Reshaping a nanobody's interface with a bacterial acetyltransferase

The nanobody covers a surface of a bacterial acetyltransferase where a strand at the start of the chain lies beside a helix. The strand offers backbone hydrogen bonds, while the helix presents small side chains followed by a charged patch. Nothing here is measured in a laboratory: structures and outcomes alike are computed predictions.

Target sequence: MLVADRDGAIVGYVCYGPTPMTEGTYDLYWIASDPQVRGQGVGASLVSGMEGDLRRQKARIIRVETSATEAYGPTRGFYASMKYNEEARIRDFYKVGDDLIILTKRV

Starting nanobody: QVKLQESGGGLVQPGESLTLSCAVSVRLARLLESGWYRQAPGKQREMVASIFAGGIALYLDSVKGRFTVSRDNTKNTVKLQMNSLKPEDTAIYYCNAEQFSDQTIITYWGQGTQVTVSS

Modelled complex:
Amino acid sequence: MLVADRDGAIVGYVCYGPTPMTEGTYDLYWIASDPQVRGQGVGASLVSGMEGDLRRQKARIIRVETSATEAYGPTRGFYASMKYNEEARIRDFYKVGDDLIILTKRV
Amino acid sequence: QVKLQESGGGLVQPGESLTLSCAVSVRLARLLESGWYRQAPGKQREMVASIFAGGIALYLDSVKGRFTVSRDNTKNTVKLQMNSLKPEDTAIYYCNAEQFSDQTIITYWGQGTQVTVSS
């Protein structure tokens, strides 16, 4: 887990690790940032730091799971800006009308 | 080519402090990210701390609150202040930098400096 700091305050974190039973595949488990500093590059820094760490660990694929609903539109837009792409979709995974989207980045 | 040179490693007792410094051969403003990794014997190299040009610092959760990464643009160095050192902090510490050039990320490493915290 990596913790983001700005001016001595914790402003976010990212938790990630290896995907079980794979070689070189990693999951982003979750990422969070302080809403009051949203838009100041905390999320991008956390993802970039994770990607740098995983590159040094010889990662091949980074996976992110998210929802297809409108509530997660900004989340999907963020990962698209970080060059993540939709790899798969499972309809009604979370509930009826709420699909799982699997995003990936090849490293 | 970016050259990185670490200094400040050594042998200390638990609870003591060390400051690592990394001299960088290009202006720090040209780097996307610079920071510190460590490798203990028999373990994989792990990220310890990094700092971005915009002032956001990232820390491994086990060192947050004890370690502080900073940049000194005047001396063109990246520093790691390590406080409350523990035996599990024993490792070779590597300065690292990343530069965006020609649509790629280029990664640079120093040679490493040994930090030993006696048990």

Numbering runs sequentially along each chain and follows no antibody scheme. The binder's CDR2 lies along the target strand, while its CDR3 and framework meet Asp53, Arg55 and Arg56 on the target helix. Every replacement is made in the binder, on the current lead, meaning the best design so far.

What happens with I56F and L58F together? Binder Ile56 touches target Arg6, Gly41, Val42 and Ser45, while binder Leu58 rests against target Ala4, Ser45 and Leu46.

Result: The variant ranks far lower and cannot be placed reliably on the target. The rings may be too bulky for the space between strand and helix, though neither is tested alone.

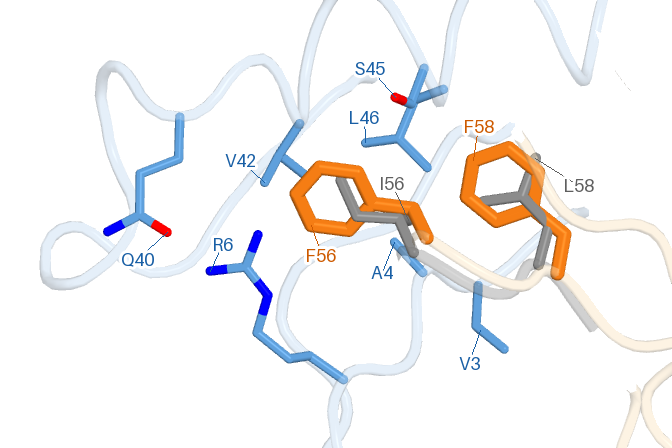
I56F and L58F, with old side chains in gray, new ones in orange, and target residues including Ala4, Arg6 and Ser45 in blue. Dashes in these pictures mark polar contacts in a single prediction; the description keeps to bonds found in a majority of the models.

How does S101E fare? Binder Ser101, in CDR3, has no steady contact with the target.

Result: The ranking is essentially unchanged, and the current lead stays. Glu101 finds no steady partner either, which probably explains the indifference. Elsewhere, binder Ile56 loses touch with target Gly41.

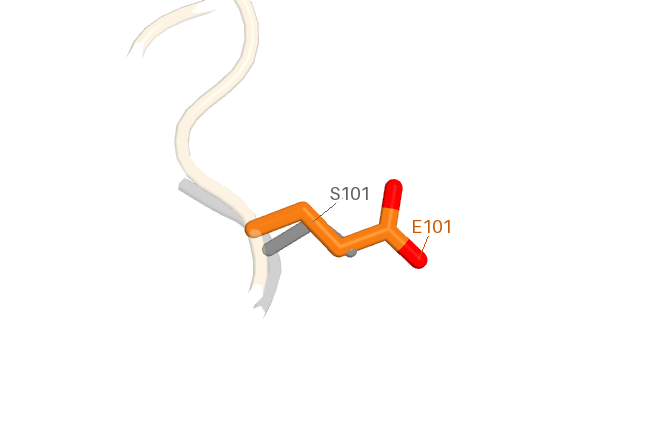
S101E, with no target residue near enough to draw.

What comes of pairing L58F with E98L? Binder Leu58 sits between the target's strand and helix, and Glu98, in CDR3, forms salt bridges with target Arg55 and Arg56.

Result: The modelled interface deteriorates sharply, leaving no dependable arrangement. Leucine cannot form salt bridges and phenylalanine may crowd its site, so either could be responsible.

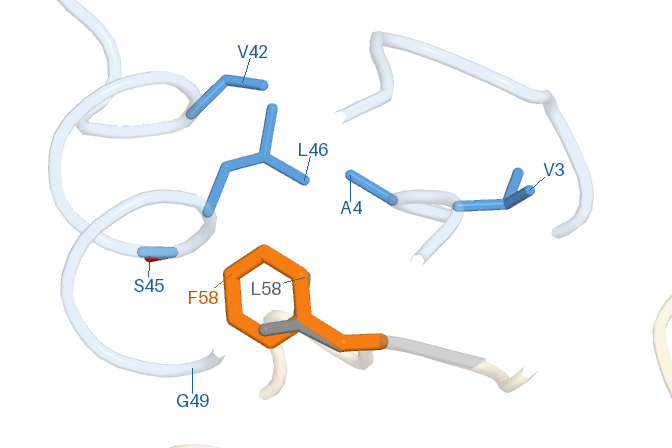
L58F overlaid on the earlier design's pose, near target Ala4, Ser45 and Leu46.

What about A57H with Y59L? In CDR2, Ala57 and Tyr59 make backbone hydrogen bonds to the backbones of target Asp5 and Val3 respectively, and the tyrosine also leans on Asp5.

Result: This pair ranks much worse, with its placement uncertain. Side chains may influence backbone pairing without taking part in it, but the two effects cannot be separated.

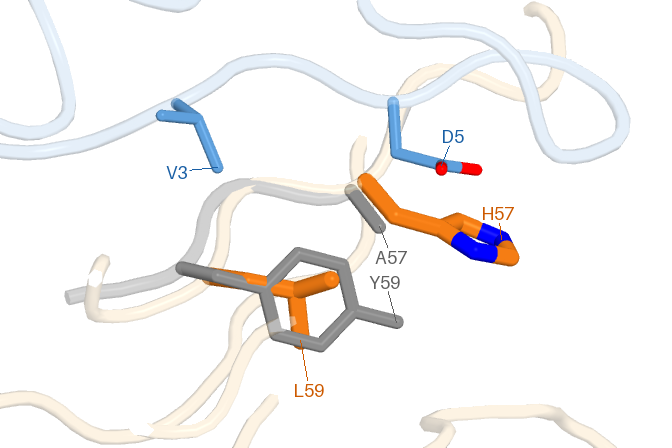
A57H and Y59L beside target Val3 and Asp5.

What does A57T do alone? It changes the binder alanine whose backbone pairs with target Asp5.

Result: It ranks lower, and its contacts cannot be read with confidence. Threonine branches right beside the backbone, which might disturb the local fit.

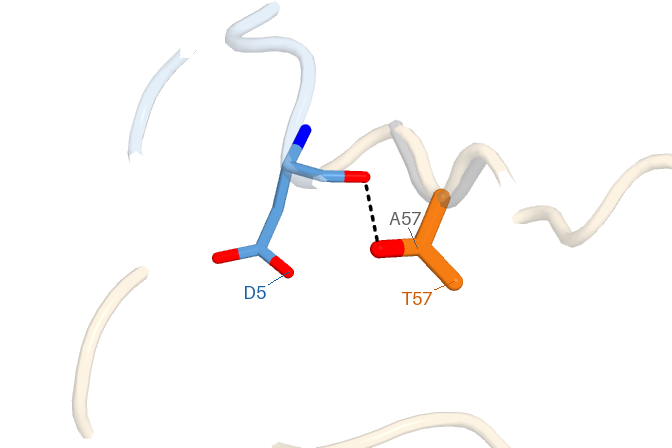
A57T beside target Asp5.

How does E98I compare? Isoleucine takes the place of the binder glutamate that bridges to target Arg55 and Arg56.

Result: The variant ranks far worse and has no settled position. The likely cost is the loss of a negative charge facing the positive arginines.

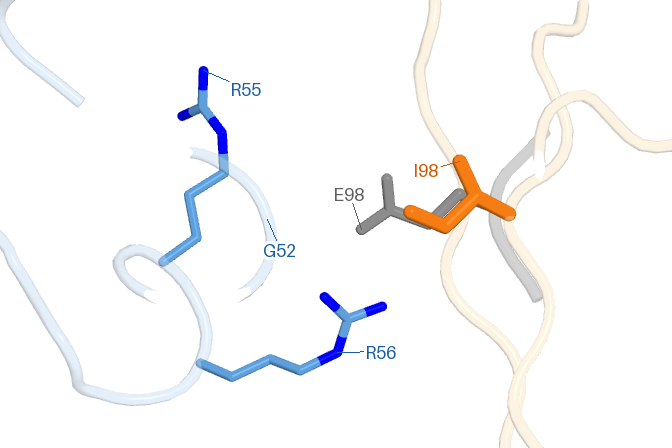
E98I with target Gly52, Arg55 and Arg56.

What follows from F52I with I56Y? In CDR2, Phe52 lies against target Ser45 and Ser48, while Ile56 reaches from target Arg6 across to the helix.

Result: The modelled interface deteriorates greatly, and no trustworthy complex emerges. Tyrosine may be too large for position 56, although the accompanying replacement could also contribute.

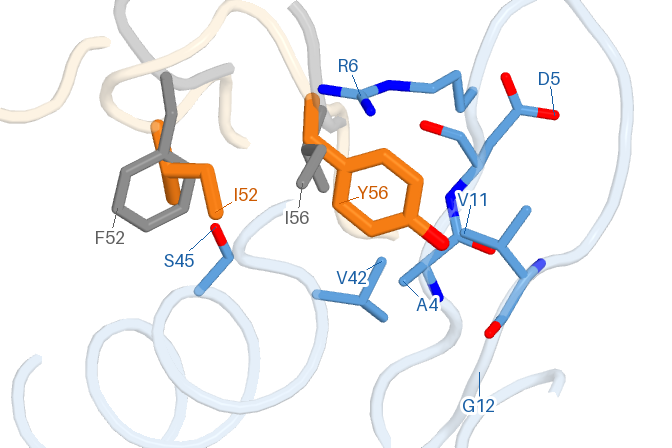
F52I and I56Y overlaid on the earlier pose, near target Arg6, Val42 and Ser45.

And F52Y? It adds a hydroxyl to the binder ring that touches target Ser45 and Ser48.

Result: This variant ranks worse, with an uncertain pose. The helix surface may leave little room for a longer, more polar side chain.

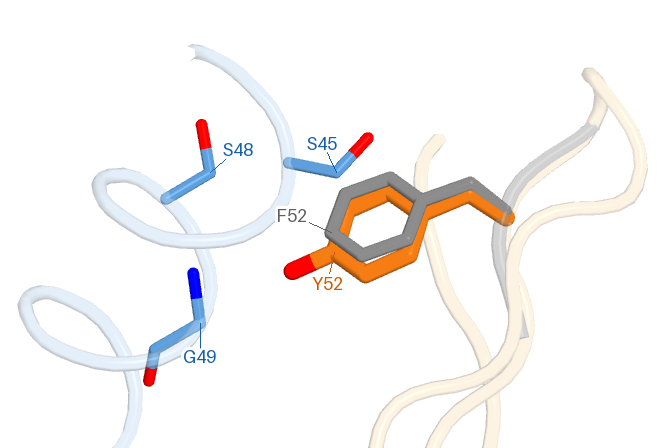
F52Y with target Ser45, Ser48 and Gly49.

What is the effect of Y59W? Binder Tyr59 pairs with the backbone of target Val3 and rests on target Asp5.

Result: The ranking falls a long way, and the binder is no longer placed reliably. The broader ring perhaps fits poorly beside the paired strands.

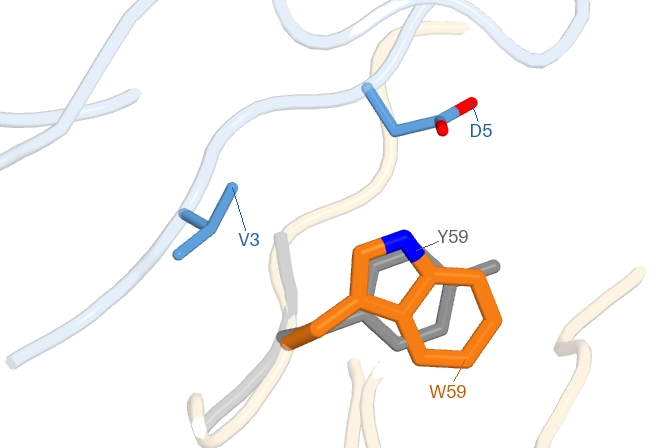
Y59W beside target Val3 and Asp5.

Where do A57L and T107S leave the design? Binder Ala57 pairs with target Asp5, and Thr107, in CDR3, only grazes target Arg56.

Result: Together they rank far lower. With no dependable structure, the contacts do not reveal which replacement matters or why.

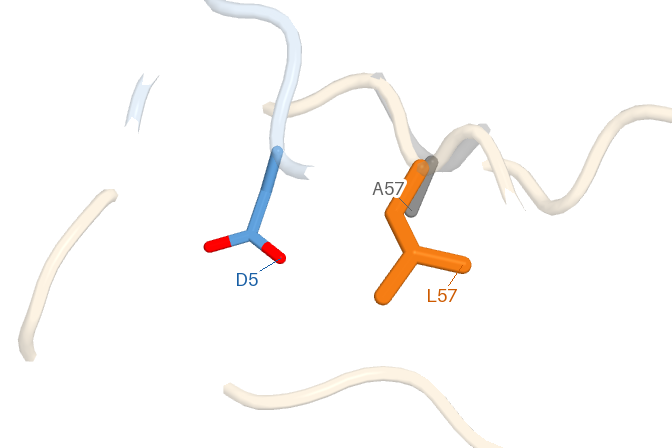
A57L beside target Asp5.

How does G55R turn out? Binder Gly55, in CDR2, makes only glancing contact with target Asp5.

Result: It ranks much worse and yields no clear pose. Although arginine could in principle pair with aspartate, the loop may need a backbone shape that glycine adopts more easily.

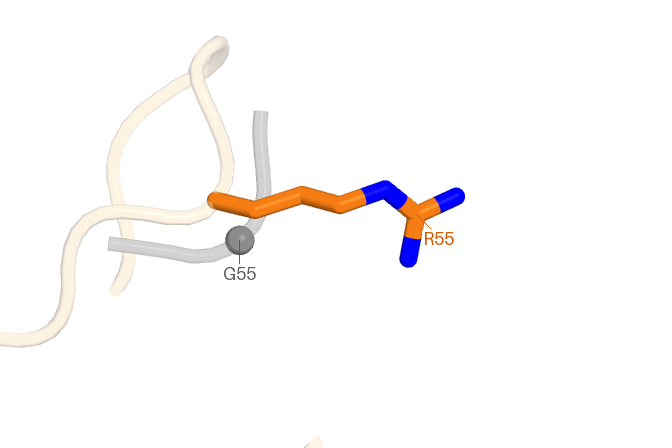
G55R overlaid on the earlier pose, with no target residue near enough to draw.

What does L58S bring? A small polar side chain replaces the binder leucine touching target Ala4, Ser45 and Leu46.

Result: The modelled interface deteriorates severely, and its geometry becomes uncertain. Serine probably leaves a largely nonpolar hollow unfilled.

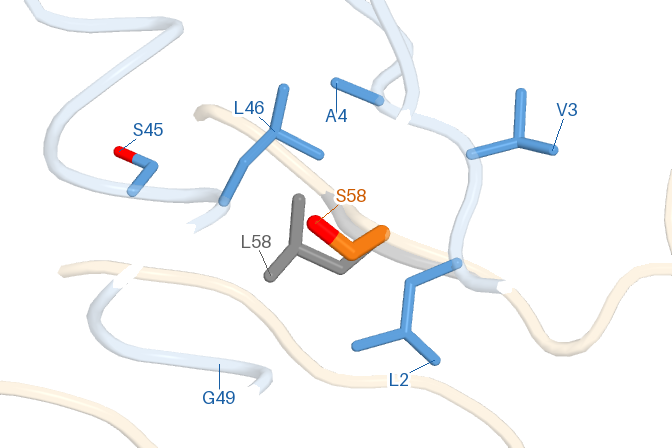
L58S overlaid on the earlier pose, near target Ala4, Ser45 and Leu46.

What of L58Q combined with T107D? Binder Leu58 occupies that same hollow, while binder Thr107 brushes target Arg56.

Result: The combination ranks far worse, without a reliable placement. Burying a polar amide could be costly, but the aspartate's share is unknown.

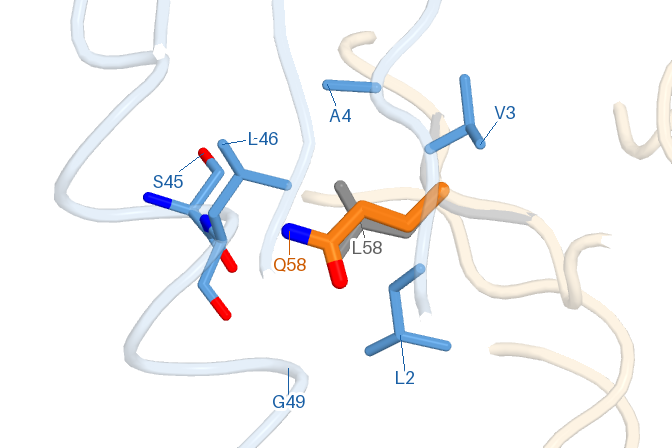
L58Q overlaid on the earlier pose, near target Ala4, Leu46 and Gly49.

What happens with N96Y? Binder Asn96, in CDR3, scarcely reaches target Arg56.

Result: The variant ranks higher and becomes the current lead. Tyr96 lies against target Arg56 and hydrogen bonds to it, suggesting that a longer side chain with a flat face and a polar tip suits this arginine.

The surroundings shift too. Binder Glu33 gains a salt bridge with target Arg56, and binder Tyr37 trades packing against target Asp53 for a hydrogen bond. Binder Gly54 loses its backbone hydrogen bond to target Arg6, and binder Ile56 parts from target Gly41.

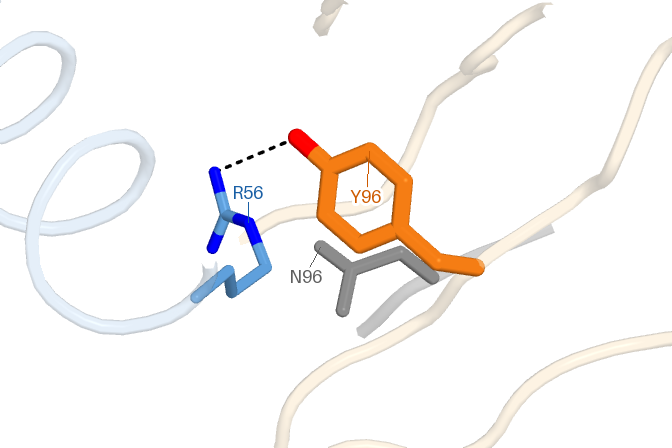
N96Y beside target Arg56.

How does L58G fare on this background? In the current lead, binder Leu58 rests on target Ala4.

Result: It ranks far lower, and the pose is unresolved. Removing the side chain probably empties the hollow and may loosen the binder's strand.

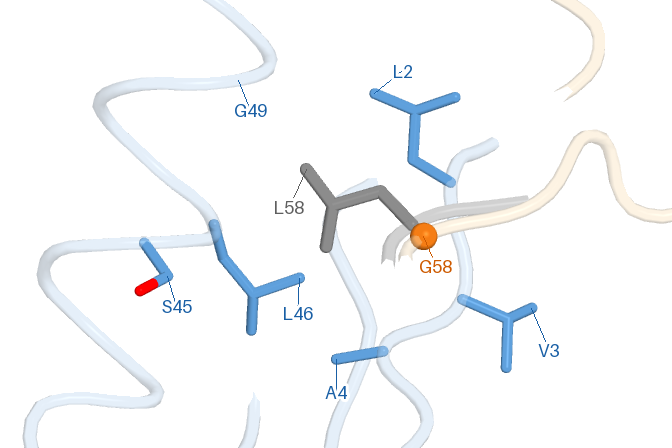
L58G overlaid on the earlier pose, near target Ala4, Ser45 and Leu46.

What do F52L and A57K do together? Binder Phe52 now touches target Ser45, and binder Ala57 still pairs with target Asp5.

Result: The modelled interface improves, and both replacements join N96Y in the current lead. Leu52 keeps the contact with target Ser45 and Lys57 keeps the backbone bond, while binder Ile56 loses its own contact with that serine. Leucine may sit more easily on the helix, or lysine may complement the charge of target Asp5, though no salt bridge appears. Neither can be credited alone.

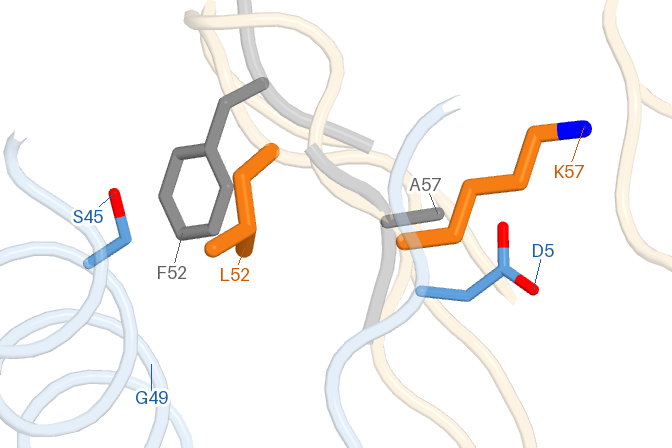
F52L and A57K with target Asp5, Ser45 and Gly49.

What about I56H? Binder Ile56 now lies against target Arg6 and Val42.

Result: This variant ranks much worse and cannot be positioned with confidence. In keeping with the phenylalanine and tyrosine variants, the site seems to prefer a compact aliphatic side chain to a ring.

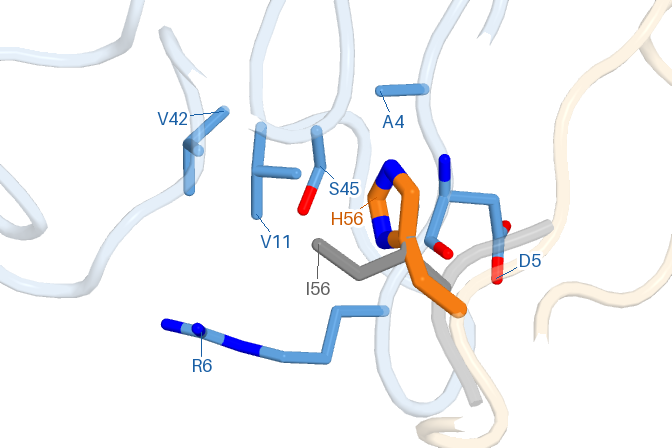
I56H overlaid on the earlier pose, near target Arg6, Val42 and Ser45.

How does E98W compare? Binder Glu98 forms salt bridges with target Arg55 and Arg56 and also presses against the latter.

Result: The modelled interface deteriorates steeply, leaving no credible arrangement. Tryptophan can stack on arginine, but here it apparently substitutes for the negative charge no more than isoleucine does.

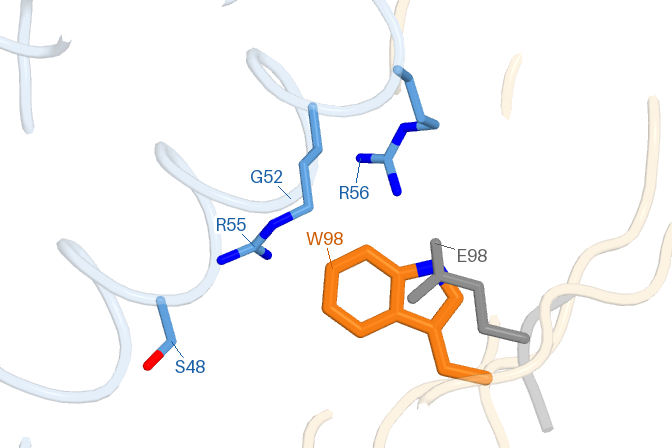
E98W near target Gly52, Arg55 and Arg56.

What comes of E33D? It shortens binder Glu33, the CDR1 residue that forms a salt bridge with target Arg56.

Result: The variant ranks better and is carried forward. Asp33 only skims target Arg56 and the salt bridge is gone, so the contacts do not explain the gain. Less crowding around the arginine is one possibility.

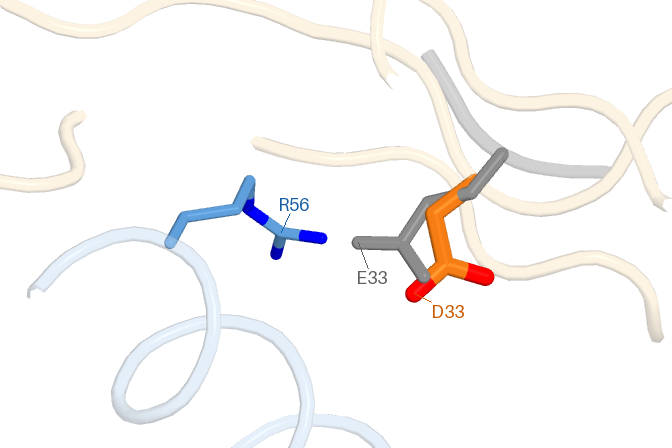
E33D beside target Arg56.

The best design overall carries E33D, F52L, A57K and N96Y. It ranks far higher than the starting nanobody, and its interface is predicted with confidence.

Final nanobody: QVKLQESGGGLVQPGESLTLSCAVSVRLARLLDSGWYRQAPGKQREMVASILAGGIKLYLDSVKGRFTVSRDNTKNTVKLQMNSLKPEDTAIYYCYAEQFSDQTIITYWGQGTQVTVSS

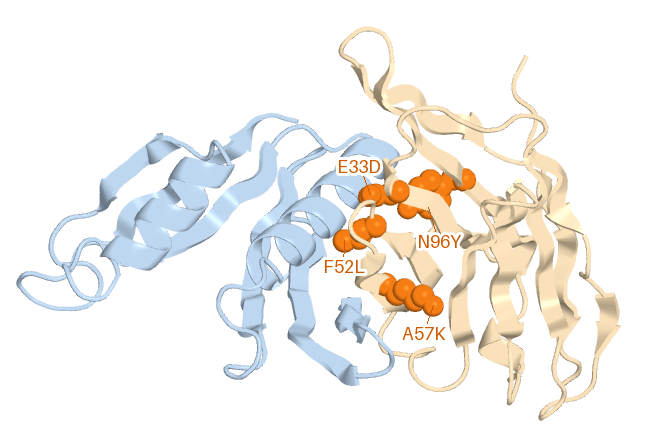
The whole final complex, with the target in pale blue, the binder in pale orange and the side chains that differ from the start as orange spheres.

Along the target strand, the predictions favor backbone pairing of binder Lys57, Tyr59 and Asp61 with target Asp5, Val3 and Met1 respectively, supported by a salt bridge from binder Lys64 to target Asp5. Beside that pairing they favor medium-sized nonpolar side chains: binder Ile56 on target Arg6, binder Leu58 on target Ala4 and Gly49, and binder Met47 on target Leu2 and Asp53. Binder Leu52, against target Ser45 and Gly49, has support only in combination with Lys57.

At the charged patch, the predictions favor an acid backed by aromatic rings. Binder Glu98 bridges to target Arg55 and Arg56, binder Tyr37 and Tyr96 hydrogen bond to Arg56, and binder Thr107 and Trp109 rest against it. At binder position 33, aspartate is preferred to glutamate even at the price of a salt bridge.

The predictions argue against nonpolar replacements for binder Glu98, shrinking Leu58, rings at position 56, tyrosine at 52, arginine at 55, threonine at 57 and tryptophan at 59. Phenylalanine and glutamine at 58 are also suspect, though they appear only alongside other replacements.